Mutating a minibinder against thiosulfate sulfurtransferase PspE

Target, bacterial thiosulfate sulfurtransferase PspE: MGLFTLLHSTDINAGVAKYTKTNGAVLLDVRTVEEYRDGHIEGSINLPLDRITAIENTVKDKNTPLFVHCHSGIRSGQAVSYLKRKGYTKIENIGGIKSYGGKVVRS

Starting minibinder: DEFLEFIREVGGGYKEYDKEDALAFYDHLERFFKQNPERVSPKALRAVRRVREAVEKNELSKELMREFRRILRENIKDIDETWDLYLTYWAKLQ

All structures here are predicted, and the binding outcomes are computed from their interfaces rather than measured.

Trial 1. Is the target predicted to be bound less tightly after the binder mutation E16S? Result: Yes, less tightly in the model, so the starting design remains the current lead. E16 sits in a binder loop and only grazes target T5, yet with the shorter, uncharged serine the binder cannot be placed reliably on the target. So faint a contact does not explain the loss.

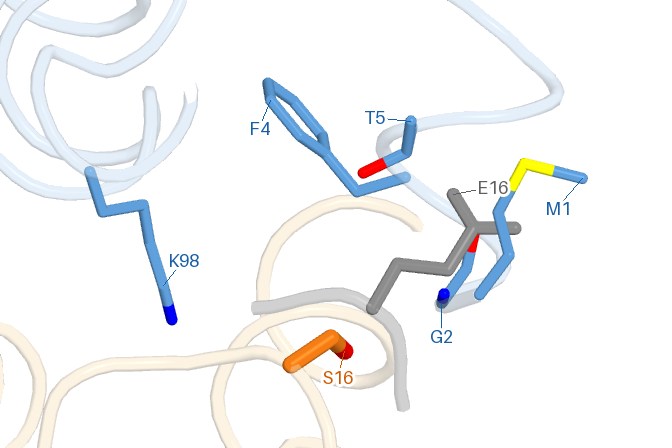
E16S, with the old side chain in gray, the new one in orange, and target residues including F4, T5 and K98 in blue. Here and below, any dashes link polar atoms that lie close in one sampled model; a bond that most other predictions lack is treated as absent in the text.

Trial 2. For predicted binding, is the variant with W83Q, W90H and Q94H an upgrade or a downgrade? Result: A large downgrade. In binder helix 5, W83 packs against target S81 and hydrogen-bonds to it, while binder W90 and the loop residue Q94 rest on target D50. The variant yields no convincing complex. Replacing two broad tryptophan rings with smaller polar groups may remove too much packing surface, but the mutations cannot be judged separately.

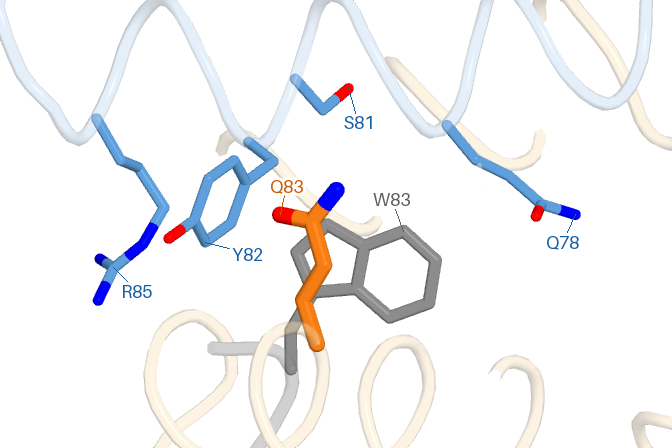
W83Q beside target Q78, S81, Y82 and R85.

Trial 3. Is the pair H28Q and T88E expected to be affinity-enhancing or affinity-reducing? Result: Expected to be enhancing, and both mutations enter the current lead. In binder helix 5, T88 only brushes target Y82, whereas the longer, negatively charged E88 forms a salt bridge with target K86. In helix 2, H28 has no consistent partner and Q28 just reaches target Q78. Elsewhere, binder F6, D21 and L87 gain packing on target F4, H71 and R85 respectively, while binder W83 loses its hold on target S81. The salt bridge is a plausible source of the gain, though T88E is not tested alone.

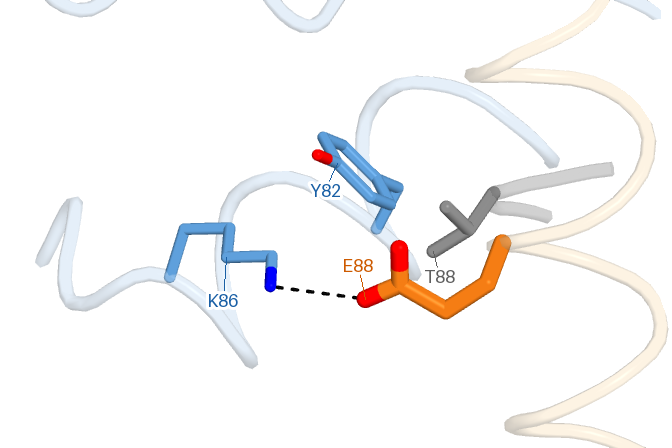
T88E with target Y82 and K86.

Trial 4. Should I prioritize W83Y when choosing which binders to make? Result: No, deprioritize it in this background; predicted binding falls steeply. In the current lead, binder W83 only skims target S81 and R85, yet tyrosine leaves the binding arrangement uncertain. The larger ring might help support helix 5, but its target contacts do not account for the drop.

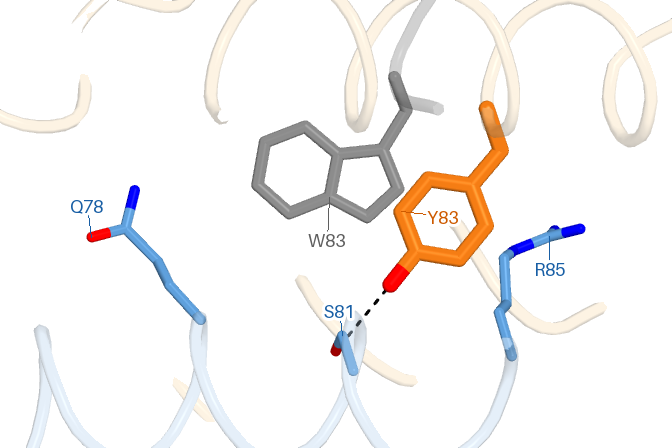
W83Y near target Q78, S81 and R85.

Trial 5. Does predicted binding survive F6Q intact? Result: No, it weakens. From binder helix 1, F6 lies against target F4, G77 and Q78, whereas glutamine keeps only the G77 contact. Glycine leaves the target's helix backbone exposed, and a flat, nonpolar ring probably covers that area better than a flexible amide.

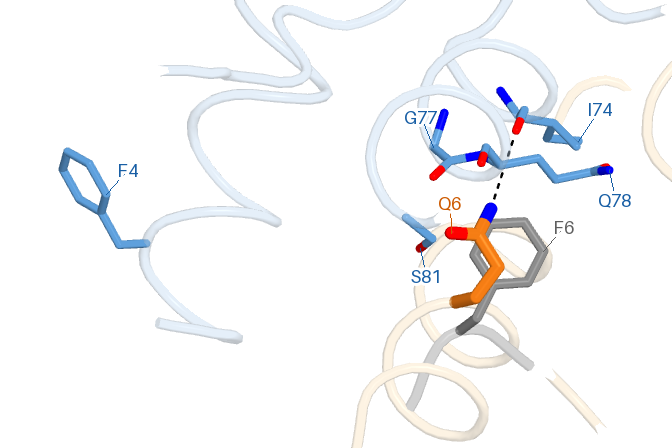
F6Q among target F4, I74, G77, Q78 and S81.

Trial 6. Is the target expected to be bound less tightly after F6L, A22F and Q94D? Result: Yes, far less tightly in the prediction. Binder L6 keeps target G77 but loses target F4 and Q78. At the binder's tail, D94 gives up the packing of Q94 on target R51, and binder D18 stops packing on target S72. In return, F22 in binder helix 2 packs against target I74, which alanine hardly reaches, and binder W83 regains its hydrogen bond to target S81. These gains apparently cannot compensate. The loss at position 6 echoes trial 5, although any of the mutations could contribute.

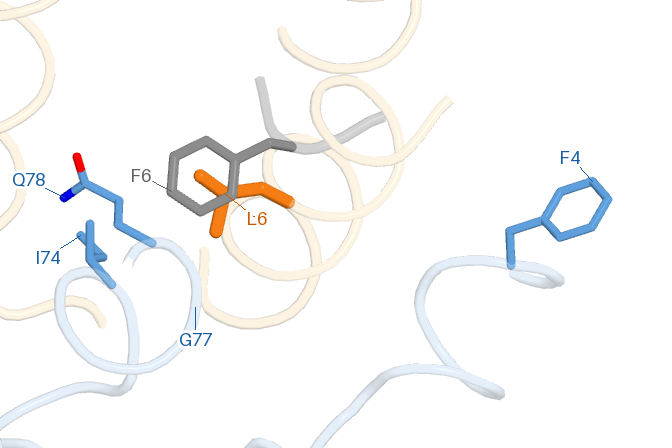
F6L with target F4, I74, G77 and Q78.

Trial 7. For modelled binding, is the D18S variant an upgrade or a downgrade? Result: A severe downgrade. From a binder loop, D18 hydrogen-bonds to target H71, packs against target S72 and forms a salt bridge with target K98. With serine, no dependable complex emerges. A hydroxyl can hydrogen-bond but cannot pair its charge with a lysine as a carboxylate does, which suggests that the acid anchors this loop.

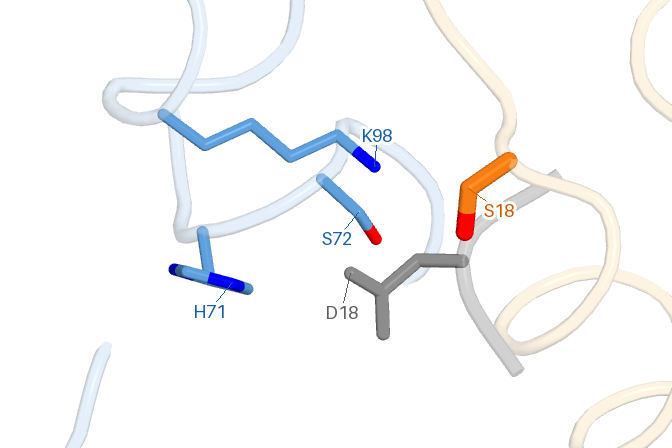
D18S beside target H71, S72 and K98.

Trial 8. Is E9V expected to enhance affinity or reduce it? Result: Expected to reduce it. E9 in binder helix 1 rests against target F4, while the shorter valine merely grazes target L6. Binder F6 also loses target F4, and binder D18 gains packing on target H71 but loses its S72 packing and K98 salt bridge. Valine's short reach and modest helix preference may unsettle this side of the interface.

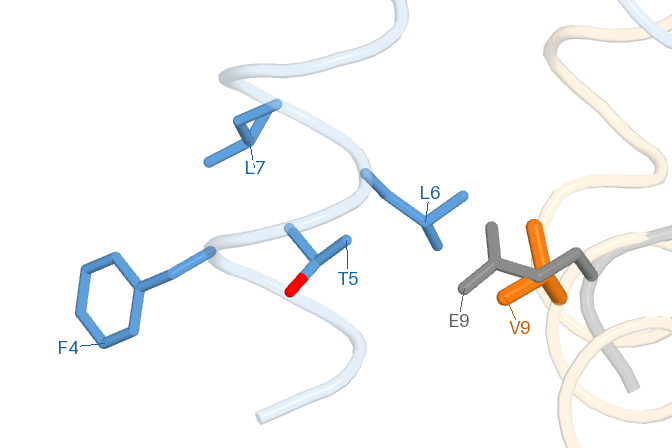
E9V near target F4, T5, L6 and L7.

Trial 9. Should I prioritize a binder carrying E5N and F25I? Result: No, deprioritize it; computed binding falls. F25 in binder helix 2 spans target I74 and Q78, but isoleucine reaches only I74. In helix 1, E5N removes a marginal contact with target T5. Binder F6 also comes away from target F4 and G77, and binder D21 stops packing on target S72. Losing the ring may loosen the surrounding packing, but E5N could share the responsibility.

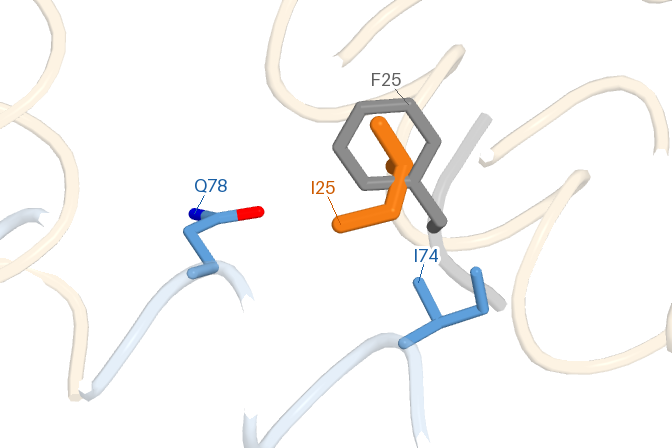
F25I with target I74 and Q78.

Trial 10. Does modelled binding come through L87A intact? Result: No, it weakens greatly. L87 in binder helix 5 fits against target Q78, S81 and R85, which lie along one face of a helix. With alanine, the model finds no trustworthy placement for the binder. A methyl group probably leaves a gap where leucine supplies nonpolar bulk.

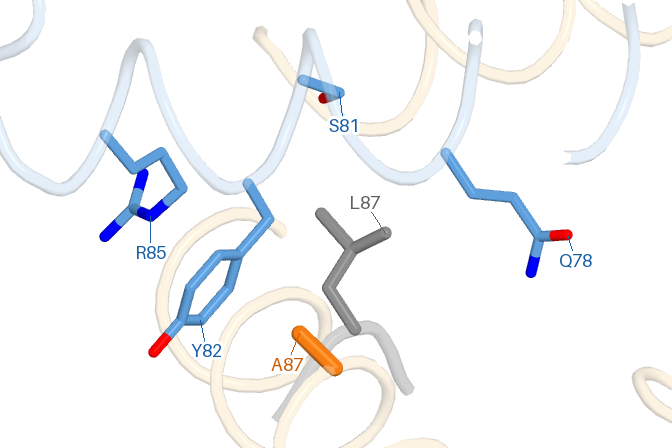
L87A facing target Q78, S81, Y82 and R85.

Trial 11. Is the target predicted to be bound less tightly after E2D, E9Y and D21E? Result: No, more tightly in the model, and all three mutations join the current lead. Where binder E9 leaned on target F4, Y9 packs against target T10, G73 and I74 and hydrogen-bonds to the backbone of target S72. Binder E21 gives up aspartate's bond to that backbone but still hydrogen-bonds to S72, and it adds packing on target I74 and a salt bridge with target R75. Binder D2, in helix 1, loses the salt bridge to target R85. The whole binder shifts, so that its W90 engages target Q78 and A79, its F6 leaves target F4 and its F25 leaves target I74. The added reach at positions 9 and 21 plausibly outweighs the losses.

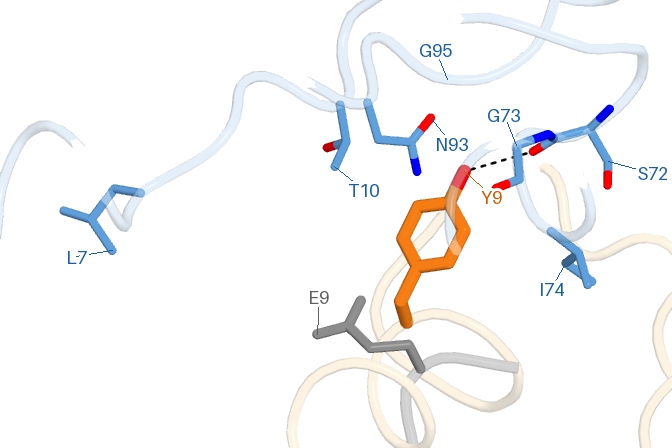
E9Y among target residues including T10, S72, G73 and I74.

Trial 12. For predicted binding, is the variant with F6N, L87F and E88D an upgrade or a downgrade? Result: A major downgrade. In the current lead, binder F6 covers target I74, G77 and Q78, binder L87 meets target S81, Y82 and R85, and binder E88 pairs with target K86. The variant has no well-defined bound position. Asparagine may cover too little, phenylalanine may crowd the leucine site and aspartate may fall short of the lysine, but this trial cannot distinguish these effects.

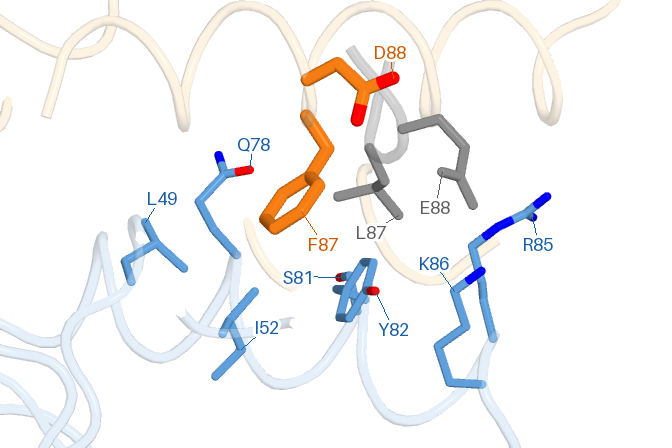
L87F and E88D with target residues including S81, Y82, R85 and K86.

Trial 13. Is E21D expected to be affinity-enhancing or affinity-reducing? Result: Expected to be reducing. Aspartate in binder helix 2 still hydrogen-bonds to target S72 but loses the packing on target I74 and the salt bridge with target R75. Binder Y86 and W90 also lose their hydrogen bonds to target Q78, and W90 leaves target L49. This reversal isolates one mutation from trial 11 and suggests that glutamate's extra methylene carries the charge within reach of the arginine.

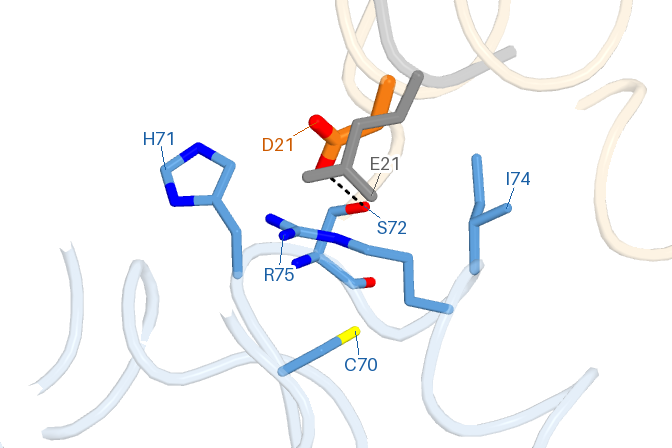
E21D beside target H71, S72, I74 and R75.

Trial 14. Should I prioritize D2E when choosing what to make? Result: Yes, prioritize it; predicted binding rises, and the variant becomes the current lead. Binder D2 has no lasting target contact, whereas E2 restores the salt bridge with target R85 and hydrogen-bonds to target S81. The charge is the same, so reach is again the likely reason. Trial 11 therefore seems to improve despite E2D.

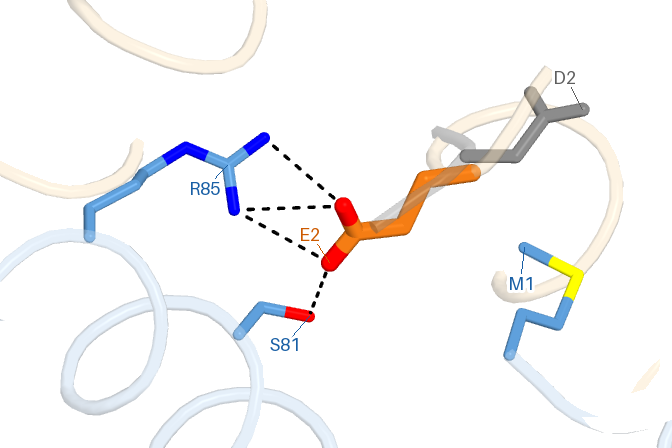
D2E with target M1, S81 and R85.

Trial 15. Does the current lead's predicted binding survive W83Y intact? Result: Yes, essentially intact, and the current lead keeps W83. Binder Y83 hydrogen-bonds to target S81 and packs against target S81 and R85, which tryptophan only brushes, yet these contacts bring no clear benefit. The same mutation is very costly in trial 4, so its effect appears to depend on the rest of the interface.

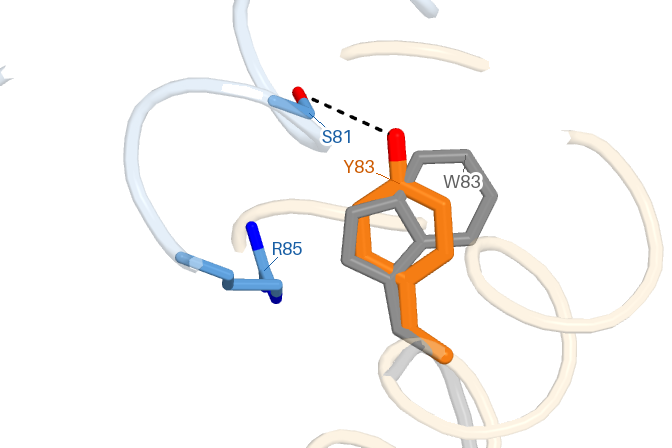
W83Y beside target S81 and R85.

Trial 16. Is the target expected to be bound less tightly after V10A, E21D and W83F? Result: Yes, far less tightly in the prediction. V10 in binder helix 1 packs against target I74, binder E21 engages target H71, S72, I74 and R75, and binder W83 makes only glancing contact. The variant cannot be positioned with confidence. E21D is unfavorable alone in trial 13, and trimming V10 may further uncover target I74, but each mutation's share is unknown.

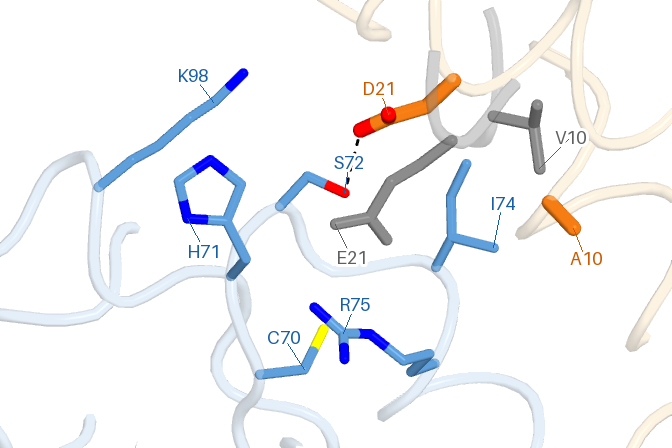
E21D and V10A near target residues including H71, S72, I74 and R75.

The best design overall comes from trial 14 and is predicted to bind far better than the starting design. It carries E9Y, D21E, H28Q and T88E, with position 2 back at glutamate.

Final sequence: DEFLEFIRYVGGGYKEYDKEEALAFYDQLERFFKQNPERVSPKALRAVRRVREAVEKNELSKELMREFRRILRENIKDIDETWDLYLEYWAKLQ

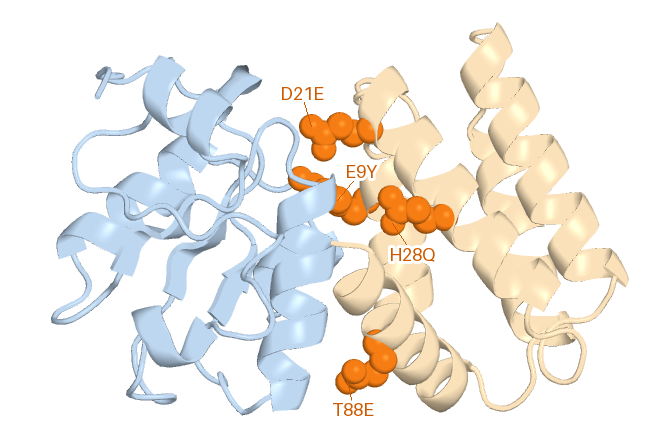
The whole final complex, with the target in pale blue, the binder in pale orange and the side chains that differ from the start as orange spheres.

Against PspE, the predictions favor a binder whose acidic side chains reach the target's basic ones: binder E2 and D84 to target R85, D18 to target K98, E21 to target R75, and E88 to target K86. Single mutations support glutamate over aspartate at binder positions 2 and 21, and aspartate over serine at 18. The evidence for E88 comes from combined mutations, and that for D84 from contacts alone.

The predictions also favor aromatic and nonpolar packing along the target helix that begins at I74. The clearest cases are phenylalanine at binder position 6 and leucine at 87. Binder Y9, V10, F25 and W90 add packing, and Y86 and W90 hydrogen-bond to target Q78, though none of these is tested alone. Binder position 83 tolerates tyrosine in one background only, making tryptophan the safer choice. The changes to avoid, by these predictions, are shortening or neutralizing the paired acids, removing the ring at position 6, placing valine at 9 and shrinking the leucine at 87.